The starting design is a nanobody set against a cupin domain from Actinomycetes.

Target sequence: MGRRISGGNSLEIWRLRLPPNTSVEGVPHAPGTNEHLLVAAGRLTAGPTNDPRELAAGDLLAFAGDAPHTYRTTKTAADVTVVIASPVQT

Starting nanobody: QVQLVETGGGLVQAGGSLRLSCAASGNIGRIYQAGWYRQAPGKQRELVAAINSYDNTKYADSVQGRFTISRDNAKNAVYLQMNSLTPEDTAVYFCNAFLPDRDRPGDIDVYWGQGTQVTVSS

A model of the two together, with the target as the first chain:
């Protein structure tokens, strides 16, 4: 049974694990979506495709998730908690 | 253990069409995102097309209007229809997917296929 939250945001939480030497693009989420990355382990470069940031364990990055974004690792894997907050329509 | 299996590559004349398929083995869960990347000799791997679980899509500018990505959740499969091919589309095409970990469905792992060659003759 599916549920939606009226008059607020829906939250989706991912625990994304990236292998070493990986470069992937994120498909833009629904309009108005914000994405937060909390790095649990390792290092990665992530964020808007045109301005990604280097992140290490303990770092938090927030960006507009309704635009192209990227996740990249080099020699180490990364474990990232991803929070996707999307507006819901009433 | 999840594996991504690509099929549908090959040799085709310019102007022709190919359909690539990518199927995930052993995973019954949600596909959070899947897509196709390509790498031509001497170039870096680039995104071709991707689709997420809400059916939002992204295409590289060079393929917009010619390629179509789609998915079939019942088969855990993703497809890339490639029309109006040119020699510049020649590359190894890799399937990519964000899939739930088999034992821990709250964890999402990134998987790659082995690649399939597409060659477009002039």
């Amino acid at each position: 049974m599916g549920r939606r939250i009226s008059g607020g945001n829906s939250l989706e939480i991912w625990r994304l694990r990236l292998p070493p030497n990986t470069s992937v693009e994120g498909v833009p989420h629904a309009p108005g979506t914000n994405e937060h990355l909390l790095v649990a382990a390792g290092r990665l470069t992530a964020g808007p495709t045109n301005d990604p940031r280097e992140l290490a364990a303990g770092d938090l990055l927030a960006f507009a998730g309704d635009a192209p974004h990227t996740y990249r690792t080099t020699k180490t894997a990364a474990d990232v908690t991803v929070v996707i907050a999307s507006p819901v329509q009433t | 253990q999840v594996q991504l299996v690509e099929t549908g590559g090959g040799l085709v004349q310019a102007g022709g069409s190919l359909r690539l398929s990518c199927a995930a083995s052993g995973n019954i869960g949600r596909i959070y995102q899947a897509g196709w990347y390509r790498q031509a000799p001497g170039k870096q791997r680039e995104l071709v097309a991707a689709i997420n679980s809400y059916d939002n899509t992204k295409y590289a500018d060079s393929v917009q209007g010619r390629f179509t990505i789609s998915r079939d959740n019942a088969k855990n499969a993703v497809y890339l229809q490639m029309n109006s091919l040119t020699p510049e589309d020649t590359a190894v095409y890799f399937c990519n997917a964000f899939l739930p970990d088999r034992d821990r469905p709250g964890d999402i792992d990134v998987y790659w296929g082995q690649g399939t060659q597409v060659t477009v003759s002039s």

Residues are numbered straight along each chain, without an antibody numbering scheme. Every structure and every verdict on binding here comes from computation, and none from measurement.

The binder's CDR3 runs beside a target strand, pairing backbone to backbone with Arg15 and Arg17, while its Phe98 and Ile108 cover the target's Trp14 and Leu16. CDR1, CDR2 and several framework residues meet the target's stretch from Val24 to Pro28, and the binder's Arg30 and Tyr54 reach the target's Glu12.

## Step 1: Q33R and D107F

Might Q33R in CDR1 and D107F in CDR3 make this a weaker binder? Yes, it is predicted to be weaker. The binder's Gln33 hydrogen-bonds to the backbone of the target's Glu25 and Val27 and lies against Gly26 and Val27; arginine keeps only the Glu25 bond. Phe107 still touches the target's Arg15 and Arg17 but cannot form aspartate's salt bridge to Arg17. Either loss could matter, and we keep the starting design.

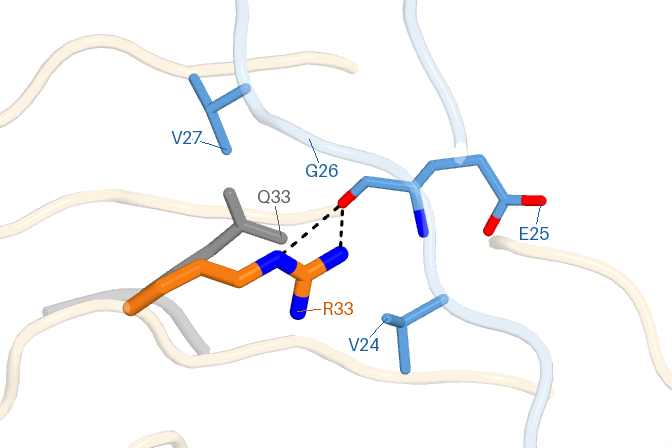
Q33R near the target's Glu25, Gly26 and Val27, with the old side chain gray, the new one orange and target residues blue. Throughout, dashed lines are the polar contacts of just the one model drawn; only those that persist from model to model count as bonds in the text.

## Step 2: Y32W

Does Y32W in CDR1 help or hurt binding? Neither, according to the prediction. Tryptophan rests on the target's Trp14 as tyrosine does, so the larger ring seems to add little, and the binder's Val110 loses its contacts with the target's Arg17 and Leu18. Tyrosine stays.

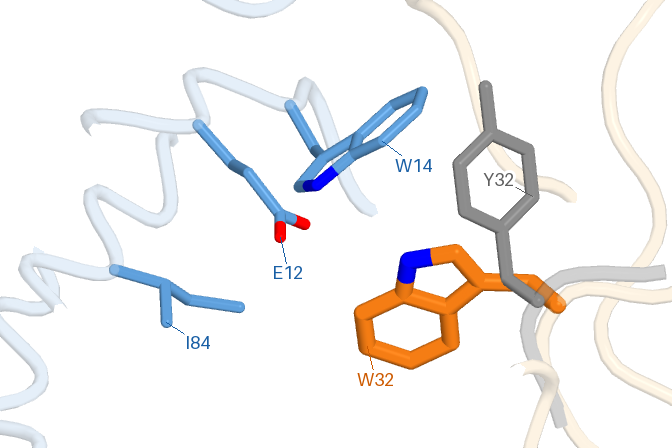
Y32W beside the target's Glu12 and Trp14.

## Step 3: F98N

What happens if we go with F98N in CDR3? Predicted binding gets far weaker. The binder's Phe98 spans the target's Trp14, Leu16 and Val24, and with asparagine the nanobody finds no reliable placement. A small polar side chain probably cannot cover this hydrophobic patch, so we keep phenylalanine.

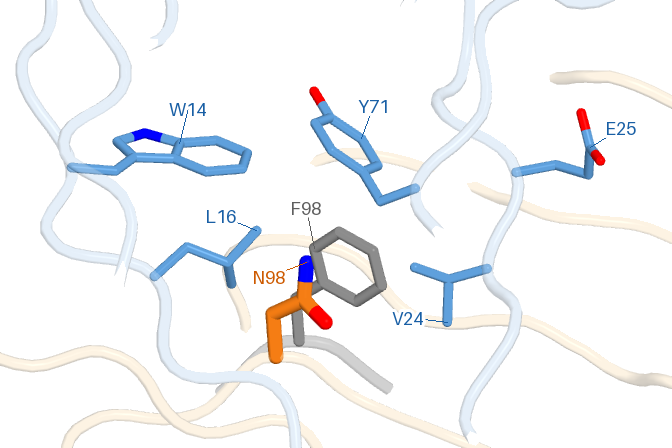
F98N among the target's Trp14, Leu16 and Val24.

## Step 4: Y32M and D107E

Does a variant with Y32M and D107E outperform the running best? No, it is predicted to underperform. The binder's Met32 still touches the target's Trp14, and Glu107 preserves both the packing on the target's arginines and the salt bridge to Arg17. These contacts leave the decline unexplained, and neither mutation is kept.

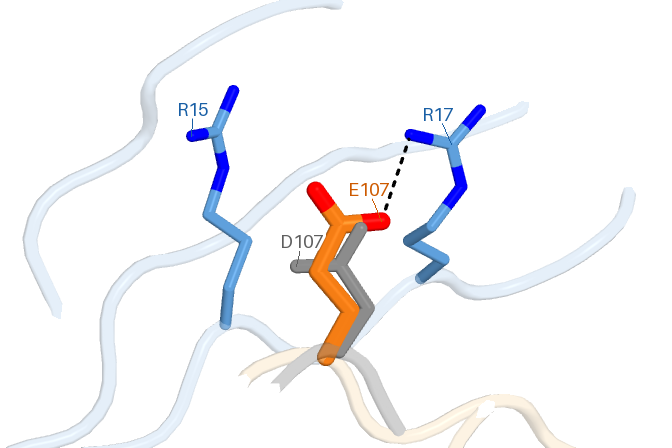
D107E beside the target's Arg15 and Arg17.

## Step 5: Q33M and D101E

Is Q33M, together with D101E in CDR3, likely to strengthen binding? No, the pair is expected to weaken it. Methionine still lies against the target's Gly26 and Val27 but lacks the amide that bonds to the backbone. The binder's Glu101 loses aspartate's salt bridge to the target's Arg17. New contacts elsewhere, including a bridge from the binder's Lys58 to the target's Glu25, apparently fail to compensate. We drop both.

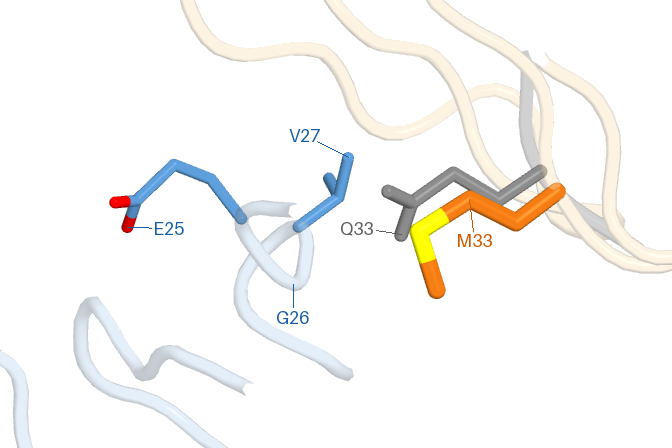
Q33M against the target's Glu25, Gly26 and Val27.

## Step 6: Q33F

Is the Q33F variant a stronger binder than the running best, or a weaker one? Far weaker, by prediction, with no dependable binding pose. This mutation comes alone, so it implicates the binder's position 33 directly. A rigid ring probably fits poorly where glutamine bonds to the target's backbone, and Gln33 stays.

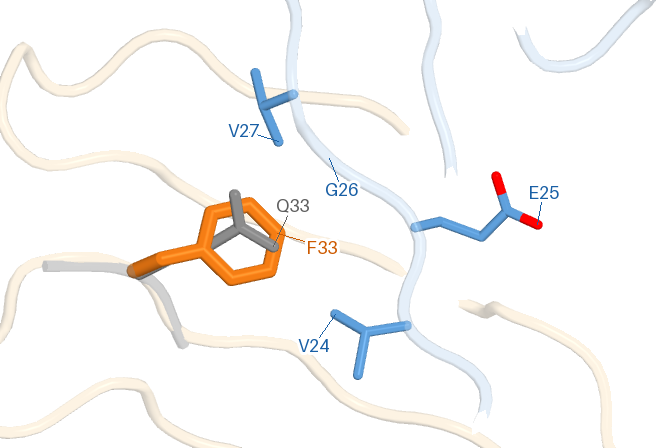
Q33F near the target's Val24 through Val27.

## Step 7: D101N

Would you expect D101N to weaken binding? It is predicted to strengthen it, in fact. The binder's Asp101 forms a salt bridge with the target's Arg17, whereas asparagine only grazes it. The contacts do not explain the gain, though the bridge may be redundant, since the binder's Asp107 and Asp109 also engage that arginine. This variant becomes the running best.

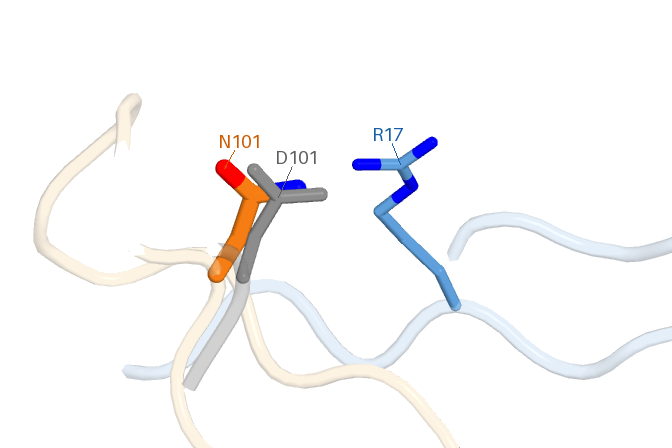
D101N near the target's Arg17.

## Step 8: Q33N and I108L

Do Q33N and I108L, the latter in CDR3, help or hurt? They hurt predicted binding badly. Asparagine, one carbon shorter than glutamine, gives up the target's Glu25 to Val27 and touches Trp14 instead. The binder's Leu108 keeps its backbone pairing and its contact with the target's Trp14 but loses Leu16, and the binder's Arg30 parts from the target's Glu12. We cannot divide the blame, and both mutations are set aside.

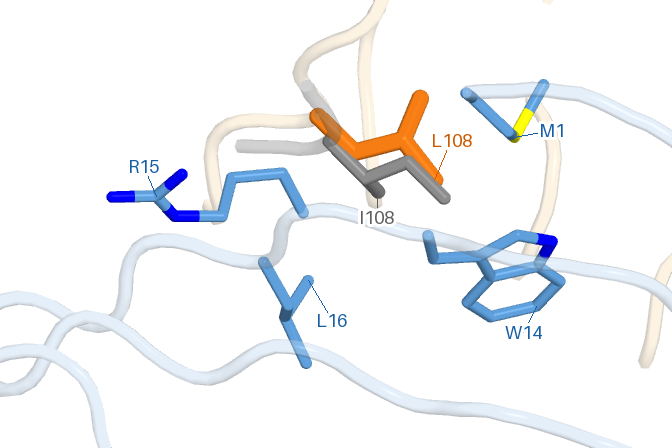
I108L by the target's Trp14, Arg15 and Leu16.

## Step 9: N96A and F98G

What becomes of binding with N96A and F98G in CDR3? It is predicted to fall sharply, and the nanobody has no convincing placement. The binder's Asn96 only brushes the target's Val24, while glycine at 98 removes the whole ring from the hydrophobic patch. Given step 3, that ring is the likelier cause. The running best stands.

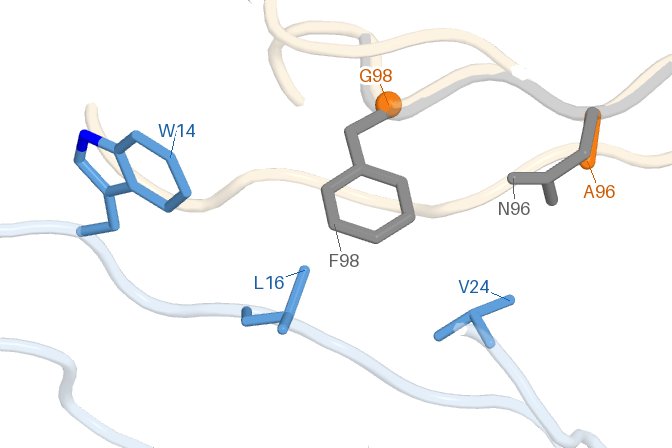
F98G and N96A near the target's Trp14, Leu16 and Val24, with the variant laid onto the earlier design's pose.

## Step 10: D107Q and I108F

Does the D107Q and I108F variant beat the running best? No, its computed binding is weaker. The binder's neutral Gln107 touches the target's Arg15 but loses Arg17, salt bridge included. Phe108 keeps the backbone pairing and the target's Trp14, yet trades Leu16 for Met1, perhaps because the ring is too bulky to sit as isoleucine does. Neither is carried forward.

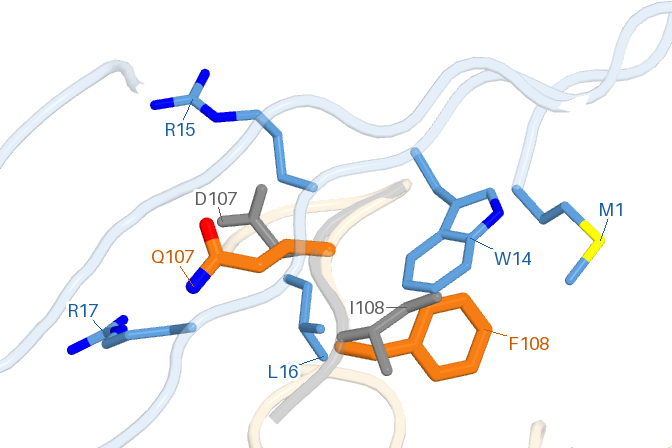
I108F and D107Q near the target's Met1 and Trp14 through Arg17.

## Step 11: Q33R and D109W

Are Q33R and D109W, the latter in CDR3, likely to strengthen binding? No, they are predicted to weaken it greatly. The binder's Arg33 again holds only the backbone of the target's Glu25. Trp109 lies against the target's Arg17 in place of a salt bridge. The binder's Val110 gains hydrophobic contacts, apparently too little to make up the difference, and we discard the pair.

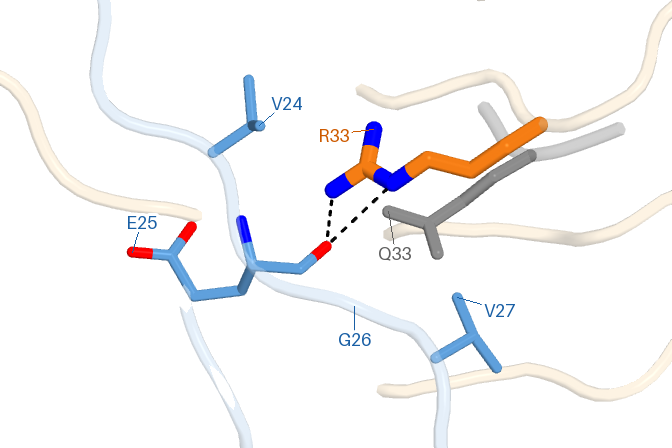
Q33R beside the target's Val24 through Val27.

## Step 12: N101V and D109W

With N101V and D109W, is the binder stronger or weaker than the running best? Neither; predicted binding is about equal. The binder's Val101 makes no lasting target contact, and Trp109 again swaps a salt bridge for packing on the target's Arg17. New contacts with the target's Leu18, Pro19 and Thr22 may offset that. This points toward Q33R as the main trouble in step 11, without proving it. The running best is unchanged.

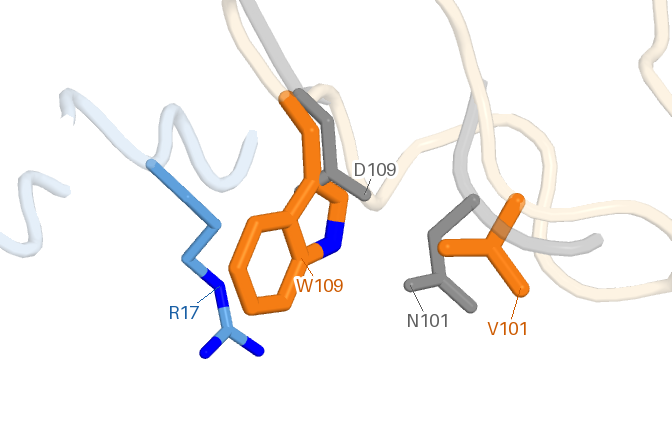
D109W and N101V near the target's Arg17.

## Step 13: N56R

Might N56R in CDR2 make a weaker binder? No, a stronger one is predicted. In the running best, the binder's Asn56 only skims the target's loop from Val27 to Ala30, while arginine settles against His29 and Ala30. No salt bridge appears, so the benefit probably comes from reach and packing. We carry N56R forward alongside D101N.

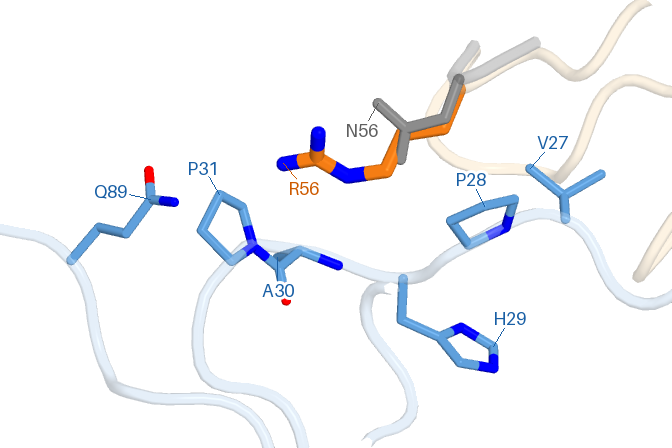
N56R along the target's loop from Val27 to Pro31.

## Step 14: N52P

Does N52P in CDR2 help or hurt? It hurts predicted binding severely, leaving no trustworthy pose. The binder's Asn52 sits against the target's Val27. Proline removes the polar side chain and constrains the backbone, either of which might disturb the loop's fit. Asparagine stays.

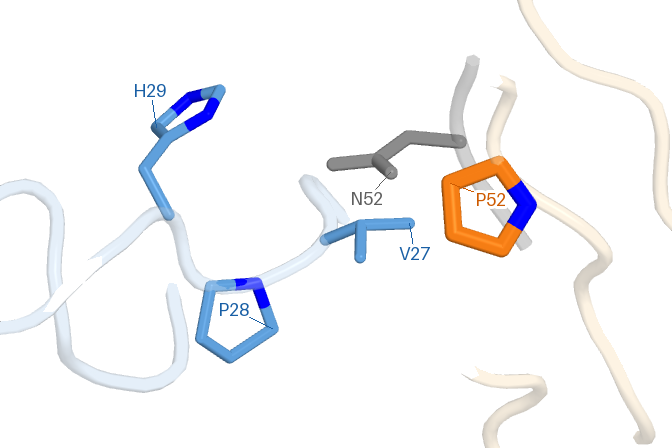
N52P beside the target's Val27, Pro28 and His29.

## Step 15: Y32L and N52L

What happens with Y32L and N52L? Computed binding becomes far weaker, and again no pose is convincing. The binder loses both the aromatic ring on the target's Trp14 and the small amide beside Val27. Leucine is hydrophobic like those partners, but may have an unsuitable shape at either site. We keep neither.

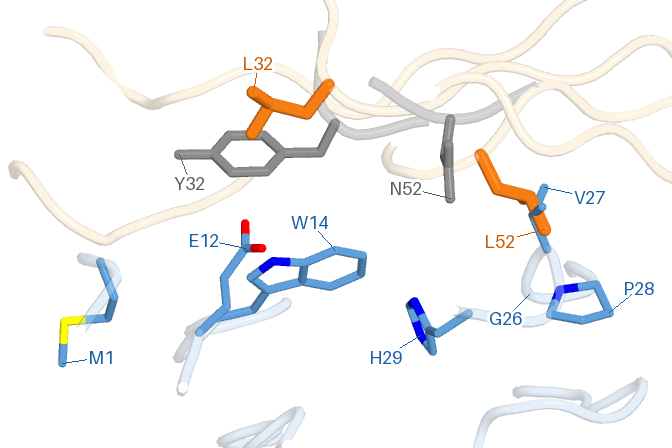
N52L and Y32L near the target's Trp14 and Val27, with the variant laid onto the earlier design's pose.

## Step 16: F98Y and I108D

Do F98Y and I108D together outperform the running best? No, they are predicted to bind less well, and the nanobody sits differently. The binder's Tyr98 now bonds to the backbone of the target's Arg15 and Arg17, and Asp108 forms a salt bridge with Arg15. Both positions abandon the target's Trp14 and Leu16, and polar contacts seem a poor exchange for that cover. Both mutations are dropped.

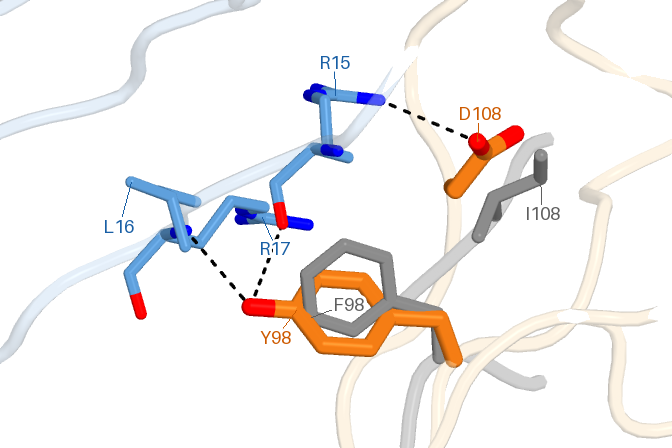
F98Y and I108D by the target's Arg15, Leu16 and Arg17, with the old binder laid onto the new pose.

## Step 17: D107V and I108L

Are D107V and I108L likely to strengthen binding? Yes, that is the prediction. The binder's Asp107 has no salt bridge in the running best, so valine may sacrifice little, and it still lies against the target's Arg17. Unlike in step 8, Leu108 holds both Trp14 and Leu16 on the target, along with the backbone pairing. The binder's Pro100 takes over from Phe98 on Trp14, and its Arg30 loses the bridge to the target's Glu12. The credit belongs to the pair, which joins the running best.

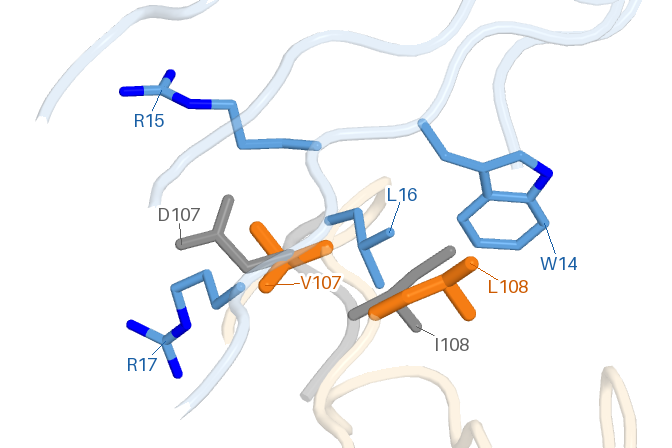
I108L and D107V along the target's Trp14 through Arg17.

## Step 18: T57I and P100I

Do T57I in CDR2 and P100I in CDR3 give a stronger binder or a weaker one? A stronger one, as modelled. The binder's Ile57, like threonine, hardly reaches the target's Val27. Ile100 replaces proline against the target's Trp14, where its branched side chain may fit more snugly. The binder's Tyr32 gains a hydrogen bond to the target's Glu12, and its Val110 regains Arg17 and Leu18, while its Lys58 loses its packing. We keep both mutations, without knowing each one's share.

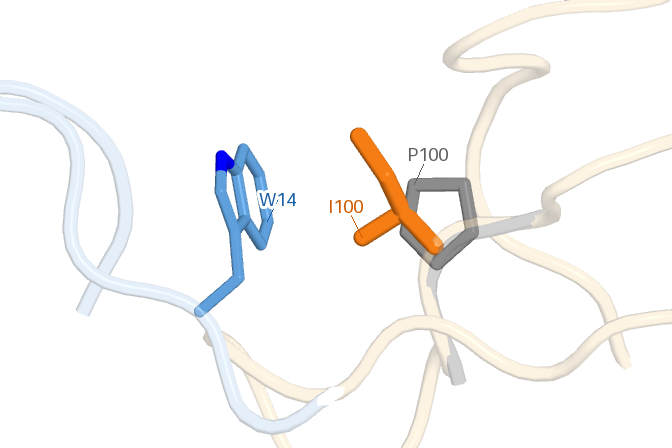
P100I against the target's Trp14.

## What the target asks for

The best design overall carries N56R, T57I, P100I, D101N, D107V and I108L. It is predicted to bind far better than the start, with a confidently modelled interface.

Final nanobody: QVQLVETGGGLVQAGGSLRLSCAASGNIGRIYQAGWYRQAPGKQRELVAAINSYDRIKYADSVQGRFTISRDNAKNAVYLQMNSLTPEDTAVYFCNAFLINRDRPGVLDVYWGQGTQVTVSS

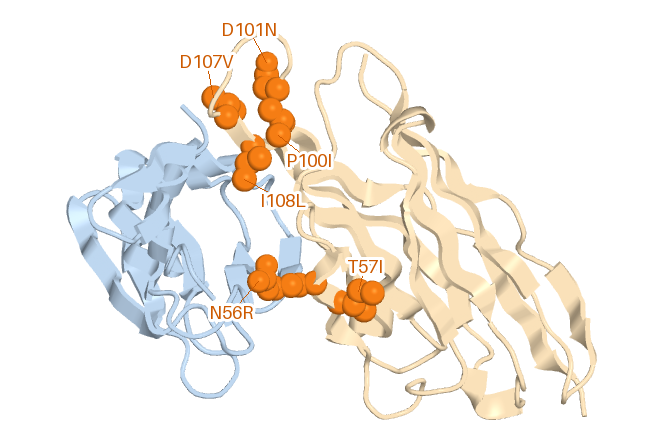
The final complex, with the target pale blue, the binder pale orange and side chains that differ from the start as orange spheres.

The predictions favor hydrophobic cover for the target's Trp14, Leu16 and Val24: phenylalanine at binder position 98, aliphatic side chains at 100 and 108, and an aromatic ring at 32. They also favor keeping CDR3's backbone paired with the target's Arg15 and Arg17. Those arginines seem to need little opposing charge, since the best design is neutral at 101 and 107 and retains only the bridge from Asp109.

Along the target's Glu25 to Ala30, the predictions favor the binder's Gln33 for its backbone hydrogen bonds, a small Asn52 beside Val27, and a long Arg56 reaching His29 and Ala30. They argue against replacing Gln33 or Asn52, shrinking Phe98, or trading the hydrophobic cover for polar contacts.